A phenylalanine on a strand of the target, the acyl-ACP thioesterase-like C-terminal domain-containing protein from an unclassified Akkermansia, marked a site where a strand edge ran beside a largely nonpolar helical surface. The starting design was a 78-residue minibinder. All structures were computed, and whether a change helped or hurt binding was predicted without experimental confirmation.

Target sequence, possibly one domain of the protein: MKNLQPEVREWTAERRDMDSNRHINNAAYLVWALESLPEAWQEEHALIGIHLHFRKESHAGEQMKSLLFRQENLTCHHIMQGDELRAEAVLEWDV

Starting binder: NDEDDIDYTVTFRFNEEGAERLLKMLEKLEEETDDDDVRKILQSLRKKVEEYLRAKASIRSKRFKPLFDIIIIFLEFI

Predicted structure:
Amino acid sequence: MKNLQPEVREWTAERRDMDSNRHINNAAYLVWALESLPEAWQEEHALIGIHLHFRKESHAGEQMKSLLFRQENLTCHHIMQGDELRAEAVLEWDV
Amino acid sequence: NDEDDIDYTVTFRFNEEGAERLLKMLEKLEEETDDDDVRKILQSLRKKVEEYLRAKASIRSKRFKPLFDIIIIFLEFI
């Protein structure tokens, strides 16, 4: 059963996250997912798997939102712009 | 045709099998590129993954950082 009440974080995509093609680089989505977790999370758990689904490119200046869903040993992250899904990250943890 | 749609997936696991899959992806990209600077970057990443596999490093949490750093660079590249 999924947790229906996600934790939400909001931020602006920054120029430092762009690649040379003027799009937010793909690594930014993984970093953003990790940053949406409490700072103590990575001290308590080891990352053992990463599943990324890139749907649409993002650009500097866009207002981003992260929806975090926690289930067992997984954290599921939806990276949004408005109501549009830009990327999904499913992280597997050694819990 | 929406130019912003990219729609693809990648998966990484922090174990010997996952490192071997990453190695194969790097080797394929190394063969496919026609840019010498890109090829050098890919060769450097491939050698680091090979070093990880050779050391038979534990997959305990404190040992995953080298592979994670490689994954970050790989993601920045693709």

The binder's first strand and flanking loops paired with the target's backbone from Ile48 to Glu57, passing that phenylalanine, Phe54. Its fourth helix lay against target residues including Ala27, Leu30 and Leu34. Each candidate carried one substitution and was compared with the template, the best design so far.

Changing the binder's phenylalanine 12 to tryptophan was predicted to impair binding severely. Phe12, in the first strand, had rested against the target's Ile50 and hydrogen-bonded to its backbone. With tryptophan, the binder could not be placed reliably, suggesting that the larger double ring did not fit.

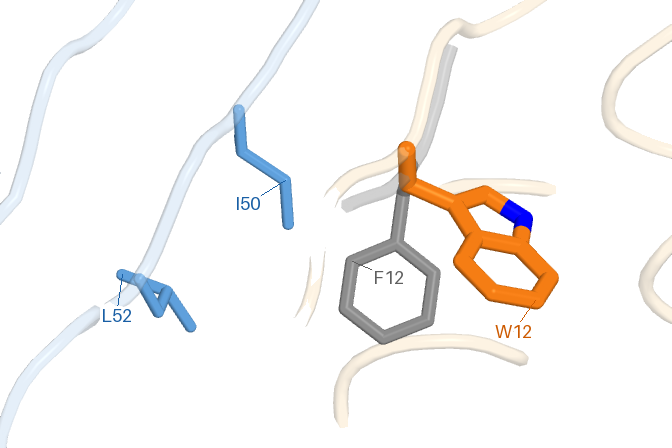
Phenylalanine 12 to tryptophan beside Ile50 and Leu52, with the old side chain gray, the new one orange and target residues blue. The close-ups each come from a single predicted structure, whose polar contacts are dashed; only those that persist from model to model count as bonds in the text.

With phenylalanine 12 to tyrosine, the modelled interface deteriorated sharply. Tyrosine kept the contacts with Ile50, and the binder's Phe14 gained one with Gly49. However, binder Val10 left target Leu52, and the backbone of binder Ile78 lost its hydrogen bond to target Asn26. The added hydroxyl may have been hard to accommodate in nonpolar surroundings.

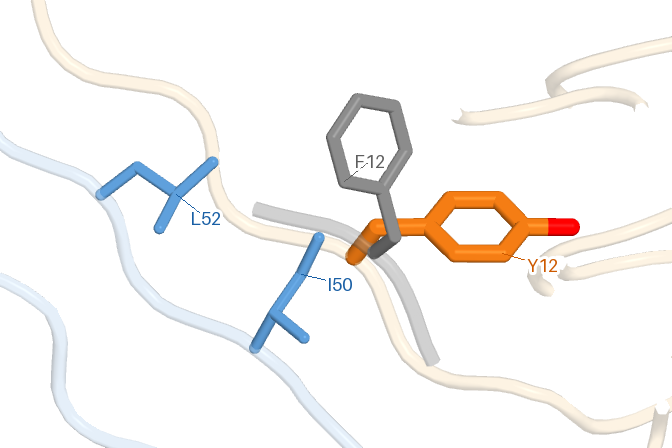
Phenylalanine 12 to tyrosine beside the target's Ile50 and Leu52.

Leucine 75 to glycine came out far behind in the prediction. From the fourth helix, Leu75 had touched the target's Asn26, Ala27, Leu30, Leu52 and Phe54, bridging helix and strand. Glycine held none of these. The binder shifted, losing packing at Val10 and Phe12 along with Ile78's hydrogen bond, so the leucine probably anchored the whole arrangement.

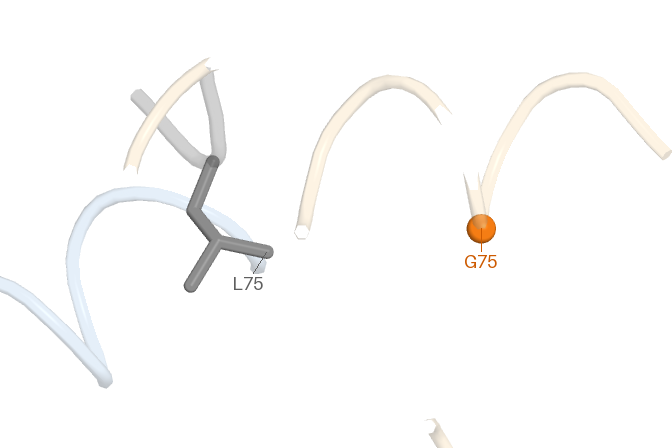
Leucine 75 to glycine, with the old binder laid onto the new pose and no target residue close enough to draw.

Aspartate 7 to serine left predicted binding about the same. Serine preserved this loop position's hydrogen bond to the target's His53, although the backbone bond to Phe54 disappeared, as did binder Ile6's contacts with Phe54 and Arg55. This end of the pairing seemed to tolerate loosening.

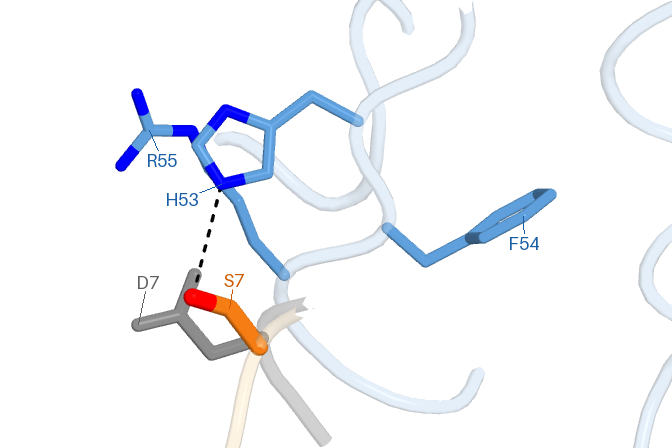
Aspartate 7 to serine near the target's His53, Phe54 and Arg55.

Phenylalanine 14 to leucine was predicted to improve binding, and this candidate became the template. In the loop after the strand, leucine retained the packing against the target's Leu47 and Ile48 and the backbone bond to Ile48, while giving up contact with Ile50. A smaller, flexible side chain may have settled more comfortably than the ring, though the contacts alone did not explain the gain.

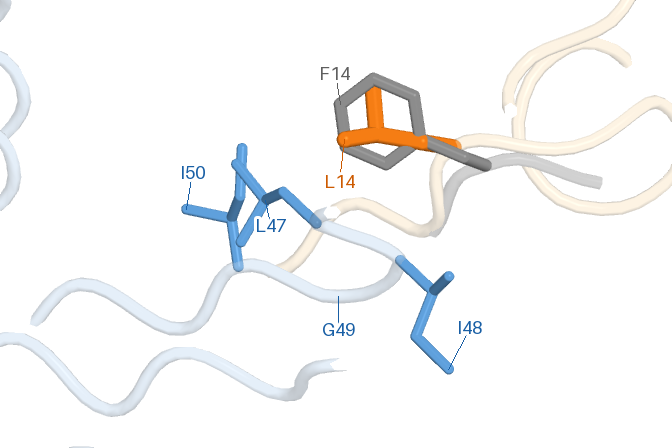
Phenylalanine 14 to leucine beside the target's Leu47, Ile48, Gly49 and Ile50.

After lysine 65 to arginine, the modelled interaction was essentially unchanged. The substitution preserved a positive charge in the fourth helix, and neither side chain engaged the target consistently.

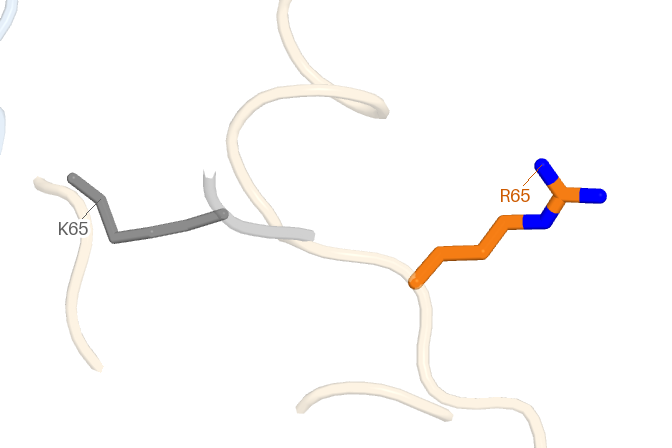
Lysine 65 to arginine, with the old binder superimposed on the new pose and no target residue within drawing range.

Isoleucine 59 to methionine came out level in the prediction. Neither residue made lasting target contact from this position in the third helix. The binder's Ile6 lost its packing against Phe54, Arg55 and Lys56 at no evident cost.

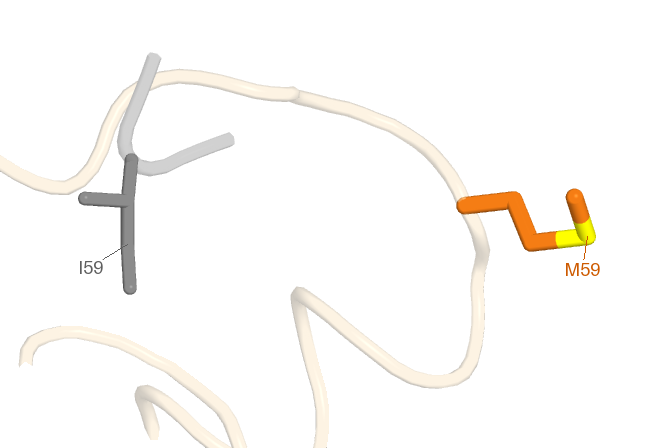
Isoleucine 59 to methionine, with the old binder overlaid on the new pose and no target residue near enough to show.

Aspartate 4 to glycine made little difference to predicted binding. In the N-terminal loop, Asp4 had touched the target's Lys56 and bonded to the backbone of Glu57, whose negative charge lay near its own. Glycine gave up these contacts, and binder Ile6 also left Lys56. Relief from repulsion may have offset the losses, or the loop may have contributed little.

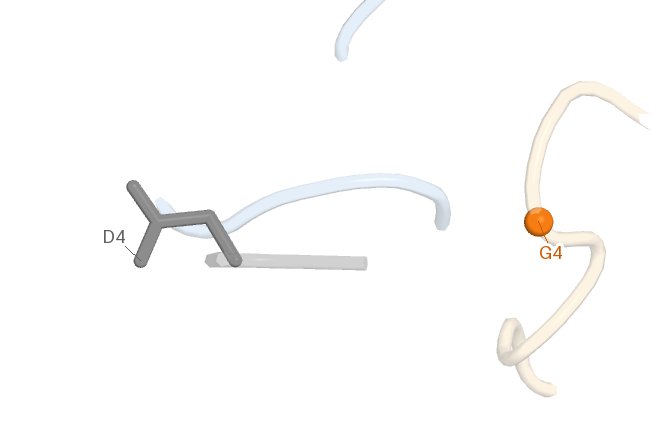
Aspartate 4 to glycine, with the old binder laid onto the new pose and no target residue close enough to draw.

The modelled interaction got weaker with leucine 14 to valine. Valine kept leucine's contacts with the target's Leu47 and Ile48 and added Ile50, but binder Ile78 lost its bond to Asn26. Being shorter and branched nearer the backbone, valine may have drawn the binder into a poorer fit despite touching more of the target.

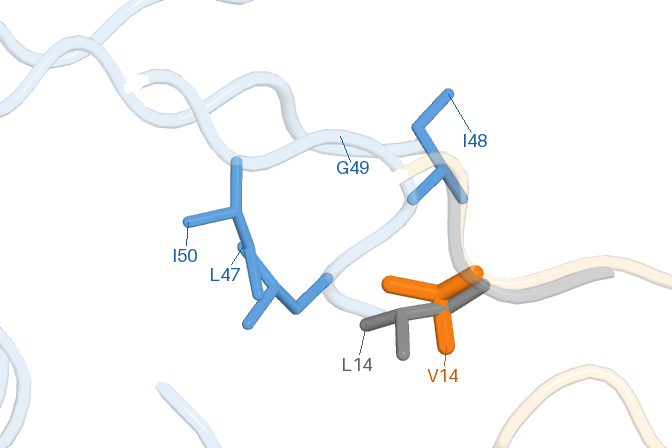
Leucine 14 to valine beside the target's Leu47, Ile48, Gly49 and Ile50.

Arginine 60 to leucine was predicted to impair binding. Neither side chain had a stable hold on the target from the third helix, so the contacts offered no explanation. An effect on the binder's own fold or charge was possible.

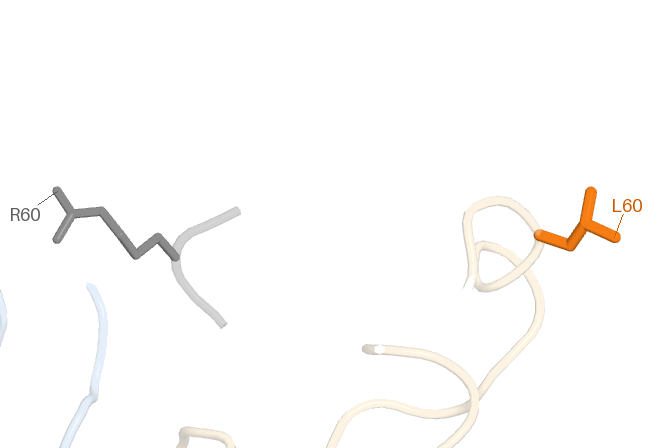
Arginine 60 to leucine, with the old binder superimposed on the new pose and no target residue within drawing range.

For isoleucine 59 to alanine, the modelled interface held steady. The position still had no persistent target contact. Elsewhere, binder Leu14 gained contact with Ile50 and Leu75 with Asn26, too little to displace the template.

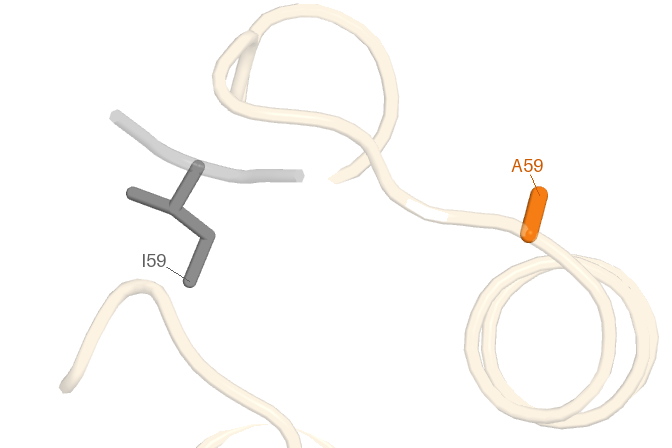
Isoleucine 59 to alanine, with the old binder overlaid on the new pose and no target residue near enough to show.

Threonine 9 to phenylalanine neither helped nor hurt appreciably in the prediction. From the binder's strand, Thr9 had lain against the target's His51 and His53. The ring touched only His53, while binder Thr11 picked up packing against His51 and Ile78 lost its bond to Asn26. This face of the strand seemed to accept bulk without rewarding it.

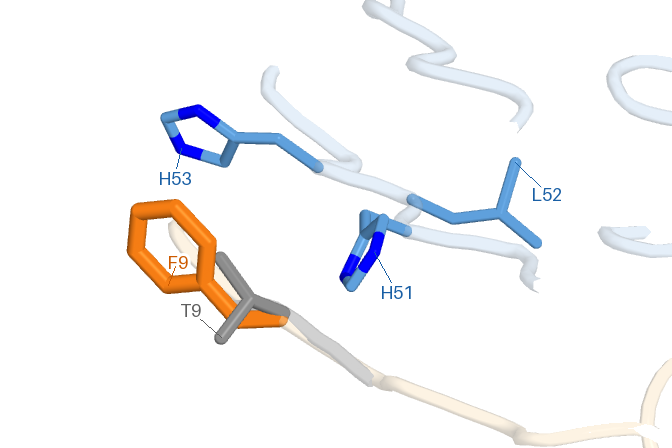
Threonine 9 to phenylalanine beside the target's His51, Leu52 and His53.

The modelled interface improved with phenylalanine 64 to arginine, which joined Leu14 in the template. Phe64, in the fourth helix, had made no consistent target contact. Arginine grazed the target's Ala46, Leu47, Ile48 and Asp94, and binder Val10 gained packing against Phe54. Attraction to the negative Asp94 may have helped, although no firm salt bridge appeared.

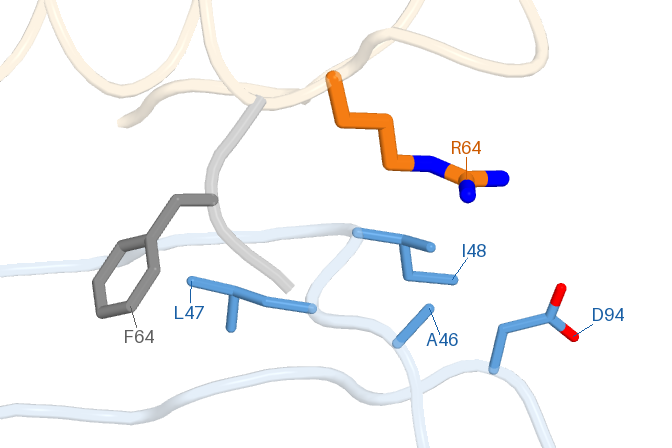
Phenylalanine 64 to arginine near the target's Ala46, Leu47, Ile48 and Asp94, with the old binder laid onto the new pose.

Phenylalanine 12 to aspartate made the modelled interaction much weaker. The ring's contact with the target's Ile50 gave way to a complex with no dependable pose. Aspartate removed nonpolar surface and put a charge in its place. Taken with tryptophan and tyrosine, this suggested that the position was sensitive to both size and polarity.

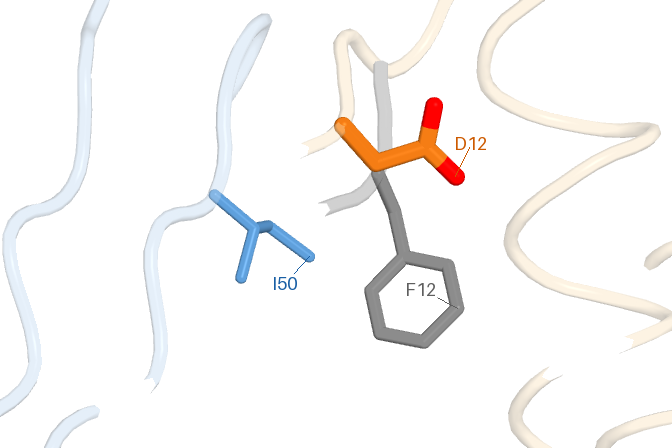
Phenylalanine 12 to aspartate beside the target's Ile50.

Isoleucine 71 to methionine fell behind in the prediction. Ile71, in the fourth helix, had only brushed the target's Ile50, and methionine lost that contact. Binder Val10 also left Leu52, and Ile78's bond to Asn26 disappeared. The branched isoleucine may have braced neighboring interface residues better than a flexible chain could.

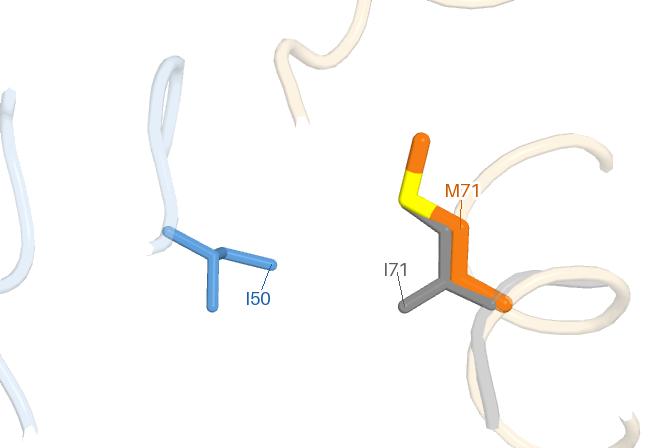
Isoleucine 71 to methionine beside the target's Ile50.

Predicted binding stayed much the same with aspartate 4 to glutamate. In this template Asp4 rested against the target's Lys56, whereas the longer glutamate only skimmed Arg55, Lys56 and Glu57. Together with the glycine result, this pointed to a minor role for the position.

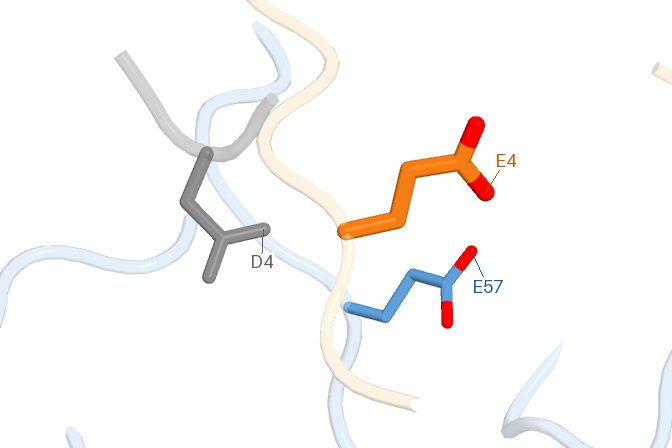
Aspartate 4 to glutamate near the target's Glu57, with the old binder superimposed on the new pose.

With arginine 64 to methionine, the modelled interface deteriorated. Methionine kept a faint touch on the target's Leu47 but lost Ala46, Ile48 and Asp94. Both uncharged residues tried here trailed arginine, consistent with a benefit from its charge or reach.

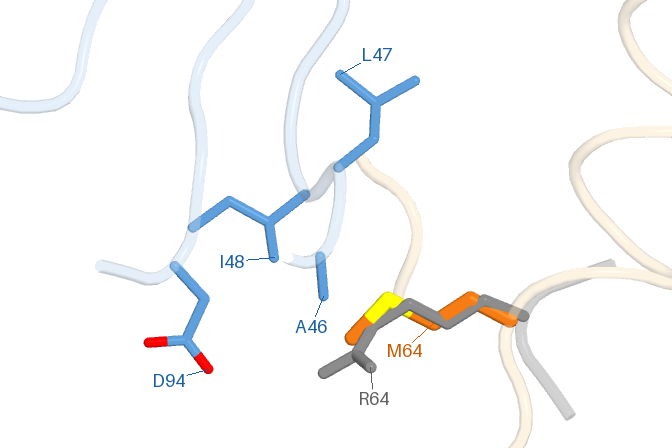
Arginine 64 to methionine near the target's Ala46, Leu47, Ile48 and Asp94.

The best design carried two substitutions, phenylalanine 14 to leucine and phenylalanine 64 to arginine. It came out far ahead of the starting binder in the prediction, with a confidently modelled interface.

Final binder: NDEDDIDYTVTFRLNEEGAERLLKMLEKLEEETDDDDVRKILQSLRKKVEEYLRAKASIRSKRRKPLFDIIIIFLEFI

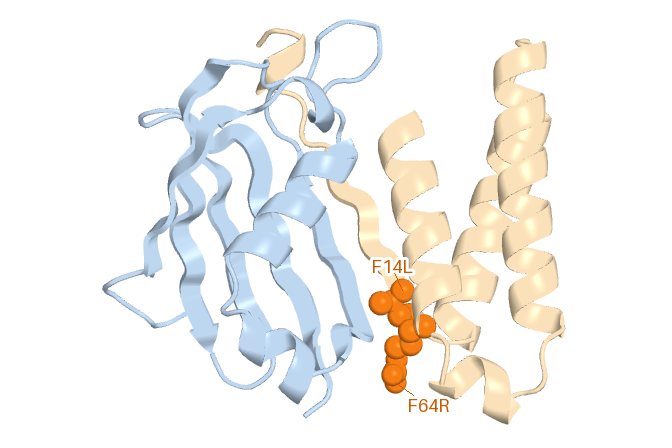
The final complex, with the target pale blue, the binder pale orange and the side chains that differ from the start as orange spheres.

The predictions favored a binder that paired its backbone with the target's Ile48, Ile50, Leu52 and Phe54, using Leu14, Phe12, Val10 and Tyr8 respectively. Position 12 called for phenylalanine's plain nonpolar ring, and position 14 did best with leucine. On the helix, Leu75 supplied nonpolar bulk against the target's Ala27, Leu30, Leu52 and Phe54, with isoleucine preferred at 71 and arginine at 64, near target Asp94. Binder Phe68 and Ile72 added packing, Thr11 bonded to target His51, and Arg13 formed a salt bridge with target Glu92, though none of these was varied.

Binder positions 4, 7, 9, 59 and 65 tolerated the substitutions tried. The predictions argued against a larger, more polar or charged residue at 12, glycine at 75, valine at 14, methionine at 64 or 71, and leucine in place of Arg60.